The target was UPF0235 protein IH630_05350, from Archaea.

Target sequence: MPRARDGYTQPTTGGCLIWIDASPGASKTETTGVNQWRKALQIKIAAQPKEGEANEELVRFISEALSIPRKGIEIVSGHRSSSKVIMVPMTEERVLRIFGE

Starting antibody Fv: VH: EVQLQESGPSLVKPSQTLSLTCSVTGDSVSDLVGSWIRKFPGNKLEYMGYITVDGATVYHPSLKSRISITRDTSKNQYYLQLNSVTTEDTATYYCASNNLSVWGAGTTVTVSS VL: DIVLTQSPATLSVTPGDSVSLSCRASQSVNSLLHWYQQKSHESPRLLIKYASTLESGIPSRFSGSGSGTDFTLSINSVETEDFGMYFCQQTLYWLLTFGGGTKLEIK

In silico complex, binder last:
């Protein structure tokens, strides 16, 4: 049986899944902590929640923070939701080093 | 647009080392995840392992003792090395990137005395 | 290990028929289930990622559905170019697995 994840990440083939609670409409895009109940990384998004603008800004932020190309980042679920799952082409260890445990 | 092409020997003797090269054009291997997959006779596919954008490697547990995946960013190539081959390693070998959305053409390797 | 069981093993159809191919996982893979086509003497081609997302450049007659353990690839009005092997693949668990494949062949 696979184990339930302990935090906001899970290793997967080719990279790592990241659970995100996104809050659009902020003045600056930044991480604001980990939601311990949902086991999700909280991110304020400097974009409005319309026409995919928030998703594009989220991908830009992750690309910059992890130093990976935008094309390597995929939204797995939650395209129209504040609760999102993304896939990044990096190890879980590297992701946790950058965003914290 | 990313393109991949495998190269290497088509015949390897048992107990030898199989060495394959994946040449990449259209993007840098430092920005891609490089994967190796093989298809056995009978159409069974096996994911052998991969190398991440930051250079970390992950291998199938059954192969871990004898597989090595590497890359050379100046030549823009991935490499597969599989030691101590047996006839059970006869397969078509593929390299792939972008979460297996782009595949090379494949190269058939026969392990036979 | 996660086992992916594809059924049927072979599906014989006439061009113009609509078909569904099944992939069943031995435990939940959420939506991290992907579909590939492989024709003779060609490399695999990604069709559907994350259960239902059509890959760019893939005709709209292909669609995917399901989550958890039961997944379906549907082809609406099969064309002659669609005959070949179809594989499902899961990526949720580190040990990536492929299904055994379904051969789509002309009747």
């Amino acid at each position: 049986m696979p184990r339930a994840r302990d935090g906001y990440t899970q290793p997967t083939t080719g990279g790592c899944l990241i659970w995100i609670d996104a809050s659009p409409g902020a003045s600056k895009t930044e991480t604001t902590g980990v939601n311990q109940w949902r086991k999700a990384l909280q991110i304020k998004i400097a974009a409005q929640p319309k026409e995919g603008e928030a998703n594009e800004e989220l991908v830009r932020f992750i690309s910059e923070a992890l130093s990976i190309p935008r094309k390597g980042i995929e939204i797995v679920s939650g395209h129209r939701s504040s609760s999102k799952v993304i896939m990044v082409p990096m190890t879980e260890e590297r992701v946790l080093r950058i965003f914290g445990e | 647009e990313v393109q991949l092409q495998e190269s290497g020997p088509s015949l390897v003797k048992p107990s030898q080392t199989l060495s394959l090269t994946c040449s990449v054009t259209g993007d840098s291997v430092s920005d891609l995840v490089g994967s190796w997959i093989r298809k056995f006779p009978g159409n069974k596919l096996e994911y052998m392992g991969y190398i991440t954008v930051d250079g970390a490697t992950v291998y199938h547990p059954s192969l871990k003792s004898r597989i090595s995946i590497t890359r050379d960013t100046s030549k823009n190539q991935y490499y597969l090395q599989l030691n101590s081959v047996t006839t059970e390693d006869t397969a078509t070998y593929y390299c792939a990137s972008n979460n297996l959305s782009v595949w090379g053409a494949g190269t058939t390797v026969t392990v036979s005395s | 290990d996660i086992v992916l069981t594809q059924s049927p093993a072979t599906l014989s159809v006439t061009p113009g028929d609509s078909v569904s191919l099944s992939c069943r996982a031995s435990q939940s893979v959420n939506s991290l289930l992907h579909w590939y086509q492989q024709k003779s003497h060609e490399s695999p081609r990604l069709l559907i990622k994350y259960a239902s997302t059509l890959e760019s450049g893939i005709p709209s007659r292909f669609s995917g559905s399901g989550s958890g353990t039961d997944f379906t690839l549907s082809i609406n009005s099969v064309e002659t170019e669609d005959f070949g092997m179809y594989f499902c693949q899961q990526t949720l668990y580190w040990l990536l697995t492929f299904g055994g494949g379904t051969k789509l062949e002309i009747k």

All structures and binding changes here were computed, and none was checked by experiment.

The first mutant combined H:Y50S, L:L32H and L:L92T (H: and L: mark the binder's heavy and light chains, each numbered sequentially; target residues have no prefix). H:Y50 had rested on T13 and G14 and hydrogen-bonded to the backbone of T12 and G14. L:L32 had touched L17 and V76, and L:L92 had touched Q10. Against the starting design, this mutant lost heavily on predicted affinity. It could not be placed reliably on the target. Removing a ring and making two leucine sites polar may have cost packing, but no single edit could be blamed.

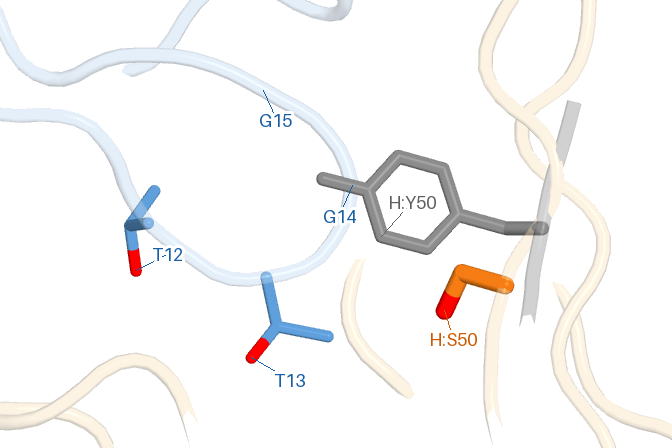
H:Y50S beside T12, T13, G14 and G15, with the old side chain gray, the new one orange and target residues blue. Each close-up shows one of several predicted models, with close polar atoms joined by dashes; the discussion ignores those that don't recur across predictions.

L:Y50L replaced a tyrosine that lay against E74 and V76 and hydrogen-bonded to E74. The model suggested that it enhanced recognition of the target, and this mutant became the working design. Leucine kept only the V76 contact. Elsewhere, H:Y50 lost its bond to G14 and L:T91 its packing against T13. Leucine may have suited the nonpolar V76 in this setting, but the lost contacts did not explain a gain.

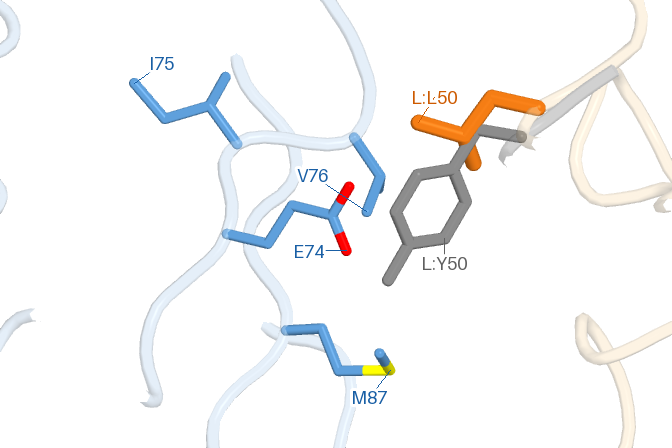
L:Y50L beside E74, I75, V76 and M87.

L:L50V shortened that leucine, which touched V76. Introducing it was predicted to lower binding sharply, so leucine stayed. No dependable bound structure emerged. Valine, which branches close to the backbone, perhaps could not reach V76 as well.

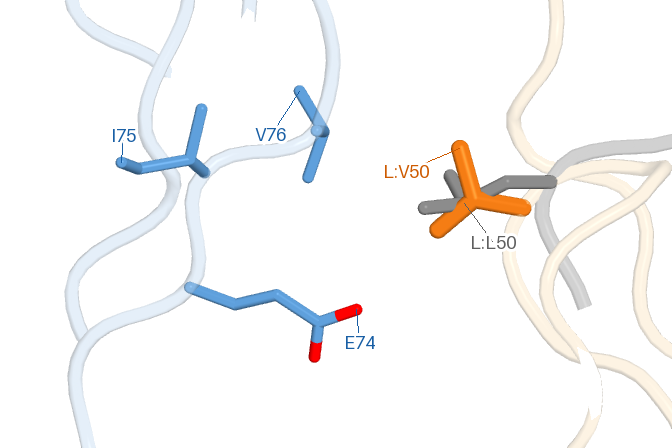
L:L50V beside E74, I75 and V76.

The next mutant carried H:V33K, H:Y50F and L:L50H. H:V33 had touched G14 and P89, and L:L50 had touched V76. H:Y50 had covered T13 and G14 while bonding to the T12 backbone. Following these edits, the modelled complex was far less stable, and they were dropped. Its geometry was uncertain. Lysine and histidine may have been too polar for P89 and V76, though the edits' effects could not be separated.

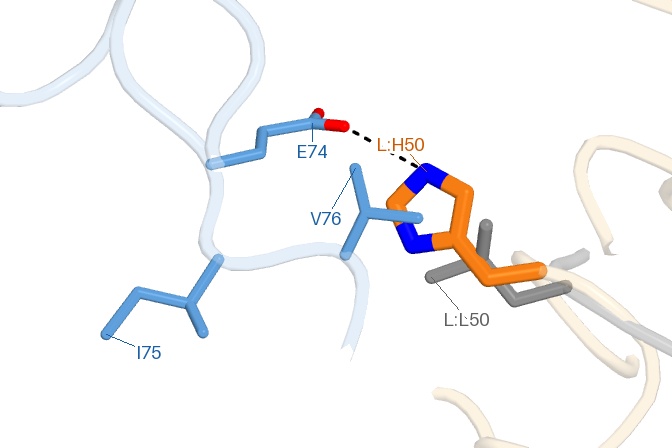
L:L50H beside E74, I75 and V76.

H:Y50F alone removed the hydroxyl from the tyrosine that bonded to the T12 backbone and rested on T13 and G14. This mutant was predicted to bind more tightly and became the working design. Phenylalanine gave up the hydrogen bond but lay across T13, G14 and G15, while H:T52 gained contact with P89. Glycines leave their backbone open to a flat ring, so packing probably mattered more than the hydroxyl. A helpful edit had thus been hidden in the preceding, unfavorable combination.

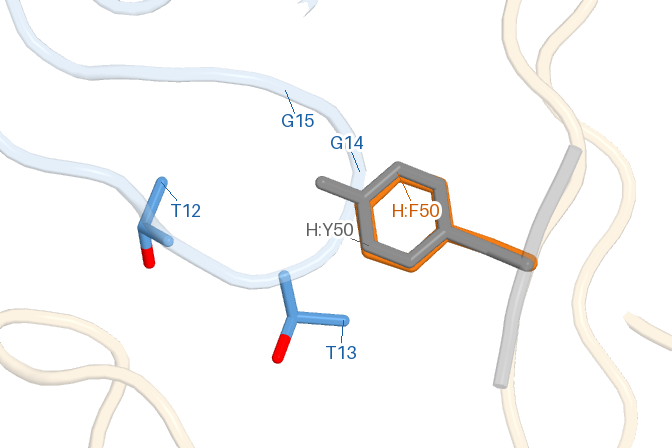
H:Y50F beside T12, T13, G14 and G15.

H:F50Y, H:A56G and L:T91S came together. H:F50 had covered T13 through G15, H:A56 had grazed the target's T91, and L:T91 had bonded to T12 through its own backbone. Binding was expected to be far weaker than the working design's, and none was kept. Tyrosine retained the ring contacts and bonded to the G15 backbone, while the glycine and serine behaved like their predecessors. However, L:Q27 lost P2 and L:Y93 lost Q10. Reversing the helpful phenylalanine edit probably contributed, despite the added hydrogen bond.

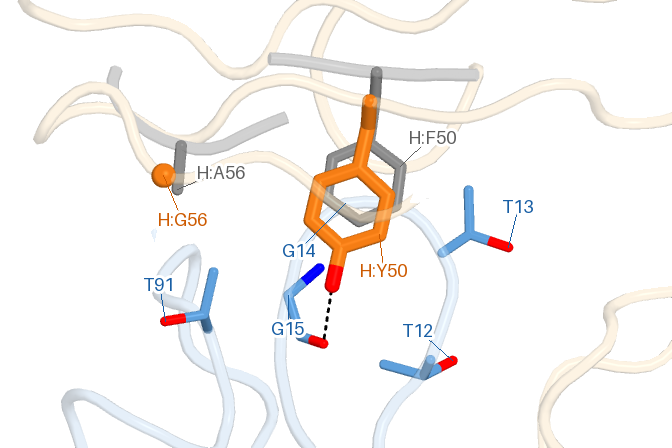
H:F50Y and H:A56G beside the target's T12, T13, G14, G15 and T91.

L:L50A cut the leucine on V76 back to a methyl group. Against the working design, it lost by a wide margin on computed affinity and was discarded. Alanine scarcely reached V76, and H:T52 lost P89. Together with valine, this suggested that the position needed reach as well as nonpolar character.

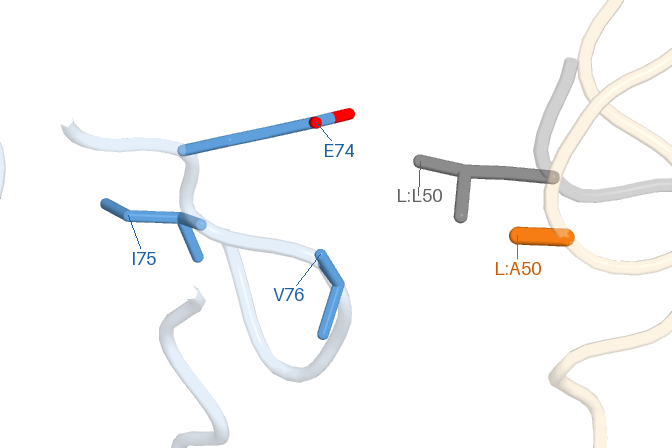
L:L50A beside E74, I75 and V76.

L:L92E replaced a leucine that leaned on W19 and bonded through its backbone to Q10. The model suggested that it greatly hindered recognition, so leucine remained. The new contacts could not be assigned with confidence. A carboxylate was plausibly a poor partner for the largely nonpolar tryptophan.

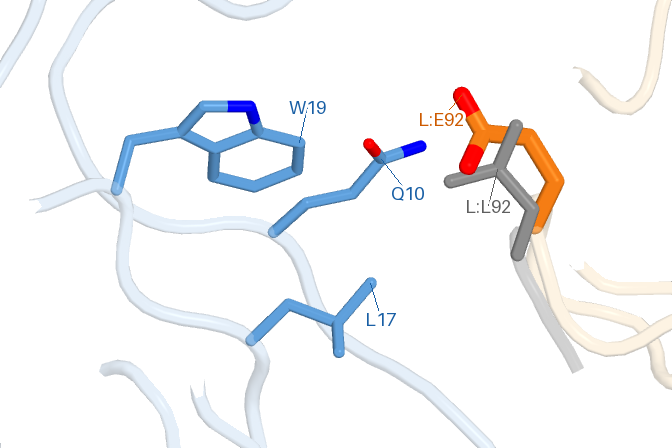
L:L92E beside Q10, L17 and W19.

H:D54S removed an aspartate that touched M90 and formed a salt bridge with R94. Introducing it was predicted to lower binding greatly, and it was not kept. No reliable arrangement was found. The likely cost was that a small, neutral serine could neither pair with the arginine's charge nor fill the same space.

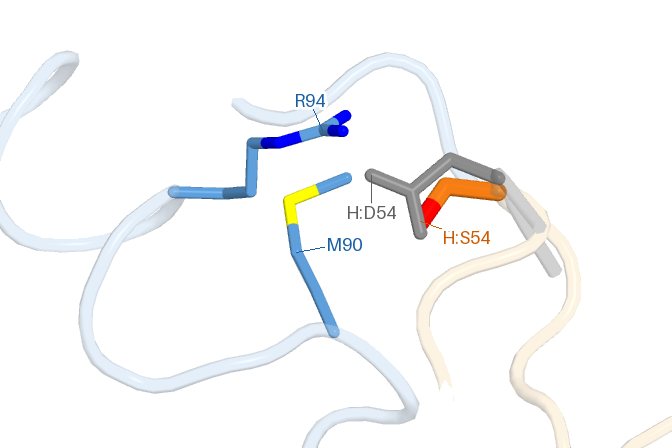
H:D54S, overlaid on the earlier design's pose, beside M90 and R94.

Another mutant joined H:D31E, H:T52A and L:L92Y. H:D31 had touched P69, H:T52 had touched P89, and L:L92 had met W19 and bonded to Q10. After these edits, the complex was computed to be less stable, and the working design stood. Glutamate kept P69 and added a salt bridge to K71, and tyrosine kept the leucine's contacts and added L17. Alanine, however, hardly reached P89. That loss may have outweighed the additions, although no edit was tested alone.

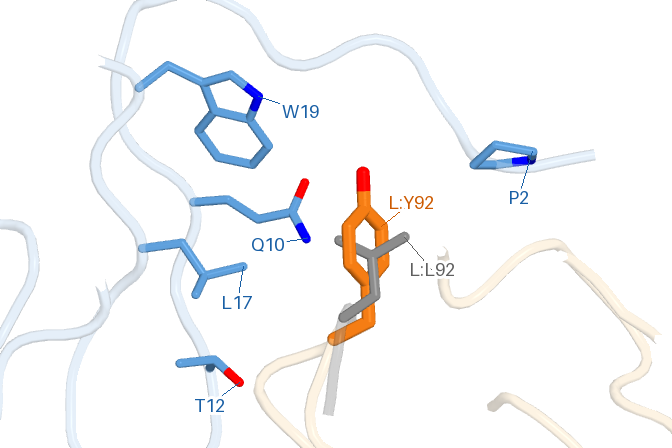
L:L92Y beside P2, Q10, T12, L17 and W19.

H:V58T changed a valine that only brushed the target's T91. The mutant was predicted to bind much like the working design and was not adopted. Threonine made no lasting target contact, and H:T52 lost P89. The position seemed too peripheral for this small change to matter.

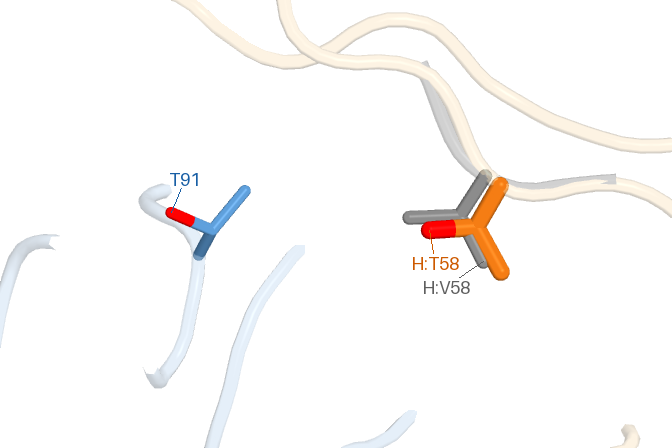
H:V58T beside the target's T91.

H:A56M lengthened the alanine that grazed the target's T91. Binding was expected to be on par with the working design's, so alanine stayed. Methionine settled against T91, and H:V53 gained a hydrogen bond between its backbone and that of P89. The cost of ordering a flexible side chain may have offset these contacts.

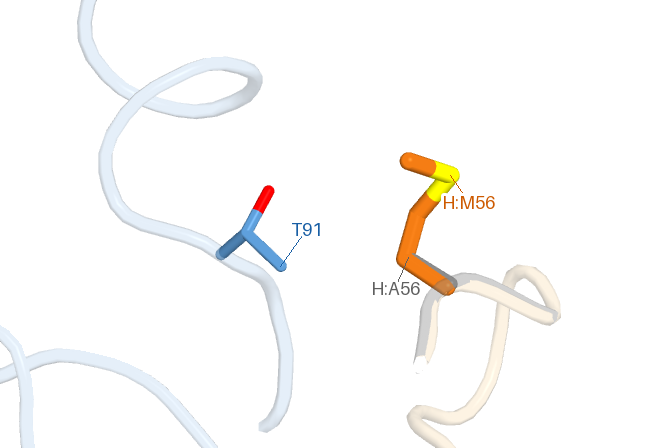
H:A56M beside the target's T91.

L:L32F enlarged the leucine lying against L17 and V76. It lost heavily to the working design on predicted affinity and was set aside. Phenylalanine touched the same residues, while L:Y93 gained R3 and L:W94 lost T13. The bulkier ring may have shifted the neighboring loop, though the contacts did not explain so large a drop.

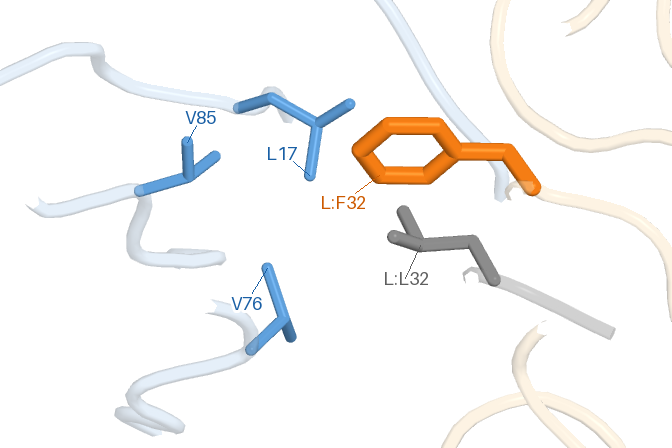
L:L32F beside L17, V76 and V85.

H:D54R, L:L32K and L:Y93H were tried together. H:D54 had touched M90 and paired with R94, L:L32 had met L17 and V76, and L:Y93 had met P2 and Q10. The model suggested that the combination severely hindered recognition, and it was dropped. The binder's placement was unresolved. Arginine may have repelled R94, and lysine may have clashed chemically with a nonpolar patch, but neither effect was isolated.

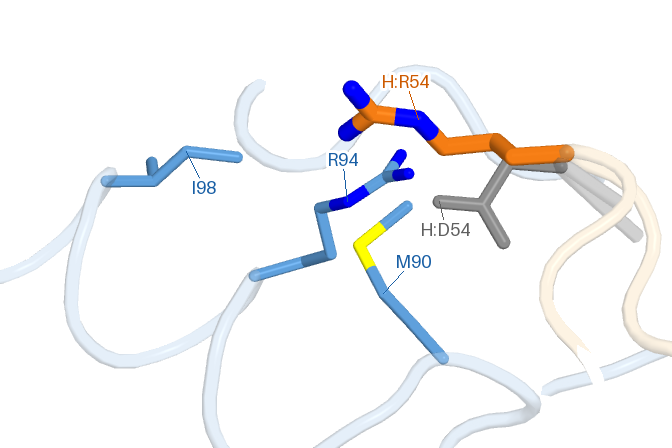
H:D54R, overlaid on the earlier design's pose, beside M90, R94 and I98.

The next mutant combined H:A56G, L:L50Y and L:W94E. H:A56 had grazed the target's T91, L:L50 had touched V76, and L:W94 had covered P11, T12 and T13. Introducing these edits was predicted to raise binding greatly, and all were carried forward. Glycine still only skimmed T91, tyrosine kept V76 and regained its packing and hydrogen bond with E74, and glutamate touched P11 and T12. H:T52 gained T91, and H:V53 gained M90 and a backbone bond to P89. Meanwhile H:F50 lost G15, and H:D54 lost its salt bridge, so that bridge alone could not account for the aspartate's value.

No edit could take the credit alone. Tyrosine had earlier been inferior to leucine, and the glycine had appeared in an unfavorable mutant. Replacing the bulky tryptophan and loosening the heavy-chain loop may together have let the binder settle differently.

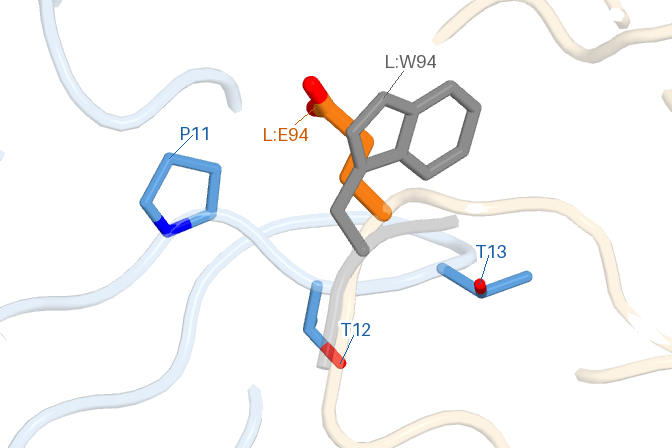
L:W94E beside P11, T12 and T13.

This mutant was the best overall and was predicted to bind far better than the start, with a confidently modelled interface. Its net edits were H:Y50F, H:A56G and L:W94E.

Final design: VH: EVQLQESGPSLVKPSQTLSLTCSVTGDSVSDLVGSWIRKFPGNKLEYMGFITVDGGTVYHPSLKSRISITRDTSKNQYYLQLNSVTTEDTATYYCASNNLSVWGAGTTVTVSS VL: DIVLTQSPATLSVTPGDSVSLSCRASQSVNSLLHWYQQKSHESPRLLIKYASTLESGIPSRFSGSGSGTDFTLSINSVETEDFGMYFCQQTLYELLTFGGGTKLEIK

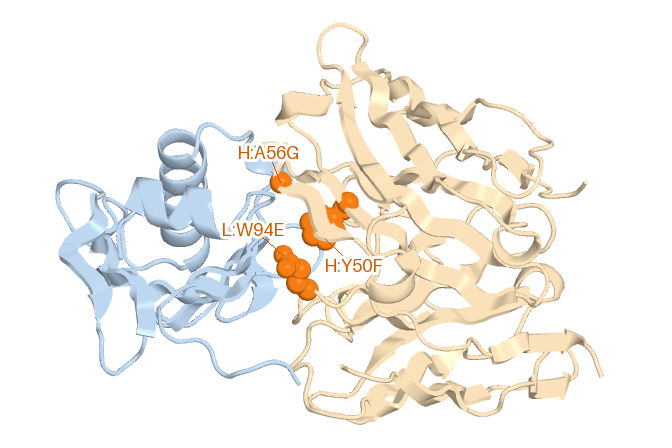
The whole final complex, with the target pale blue, the binder pale orange and side chains that differ from the start as orange spheres.

The predictions favored a binder that enclosed the target's T12 to G14 loop, with a phenylalanine ring at H:50, packing from H:Y47 and L:L96, and backbone bonds from L:T91 and L:Y93. Glutamate at L:94 and glycine at H:56 were favored only as part of a combination. The L17 and V76 patch preferred leucine at L:32 and a side chain with enough reach at L:50, either leucine or tyrosine depending on the other edits. Along P89 to T91, H:V33, H:T52 and H:V53 supplied packing, and H:54 was best left as aspartate, which in the final model hydrogen-bonded to T91 and touched M90 and R94. The polar links from H:D27 to K71 and from L:K49 and H:N99 to E74 were present at both start and finish but were never tested by an edit.

The predictions argued against shrinking L:50 to valine or alanine, enlarging L:32 to phenylalanine, putting a negative charge at L:92 or giving up the aspartate at H:54. They also gave no reason to prefer a mutant simply because it added contacts.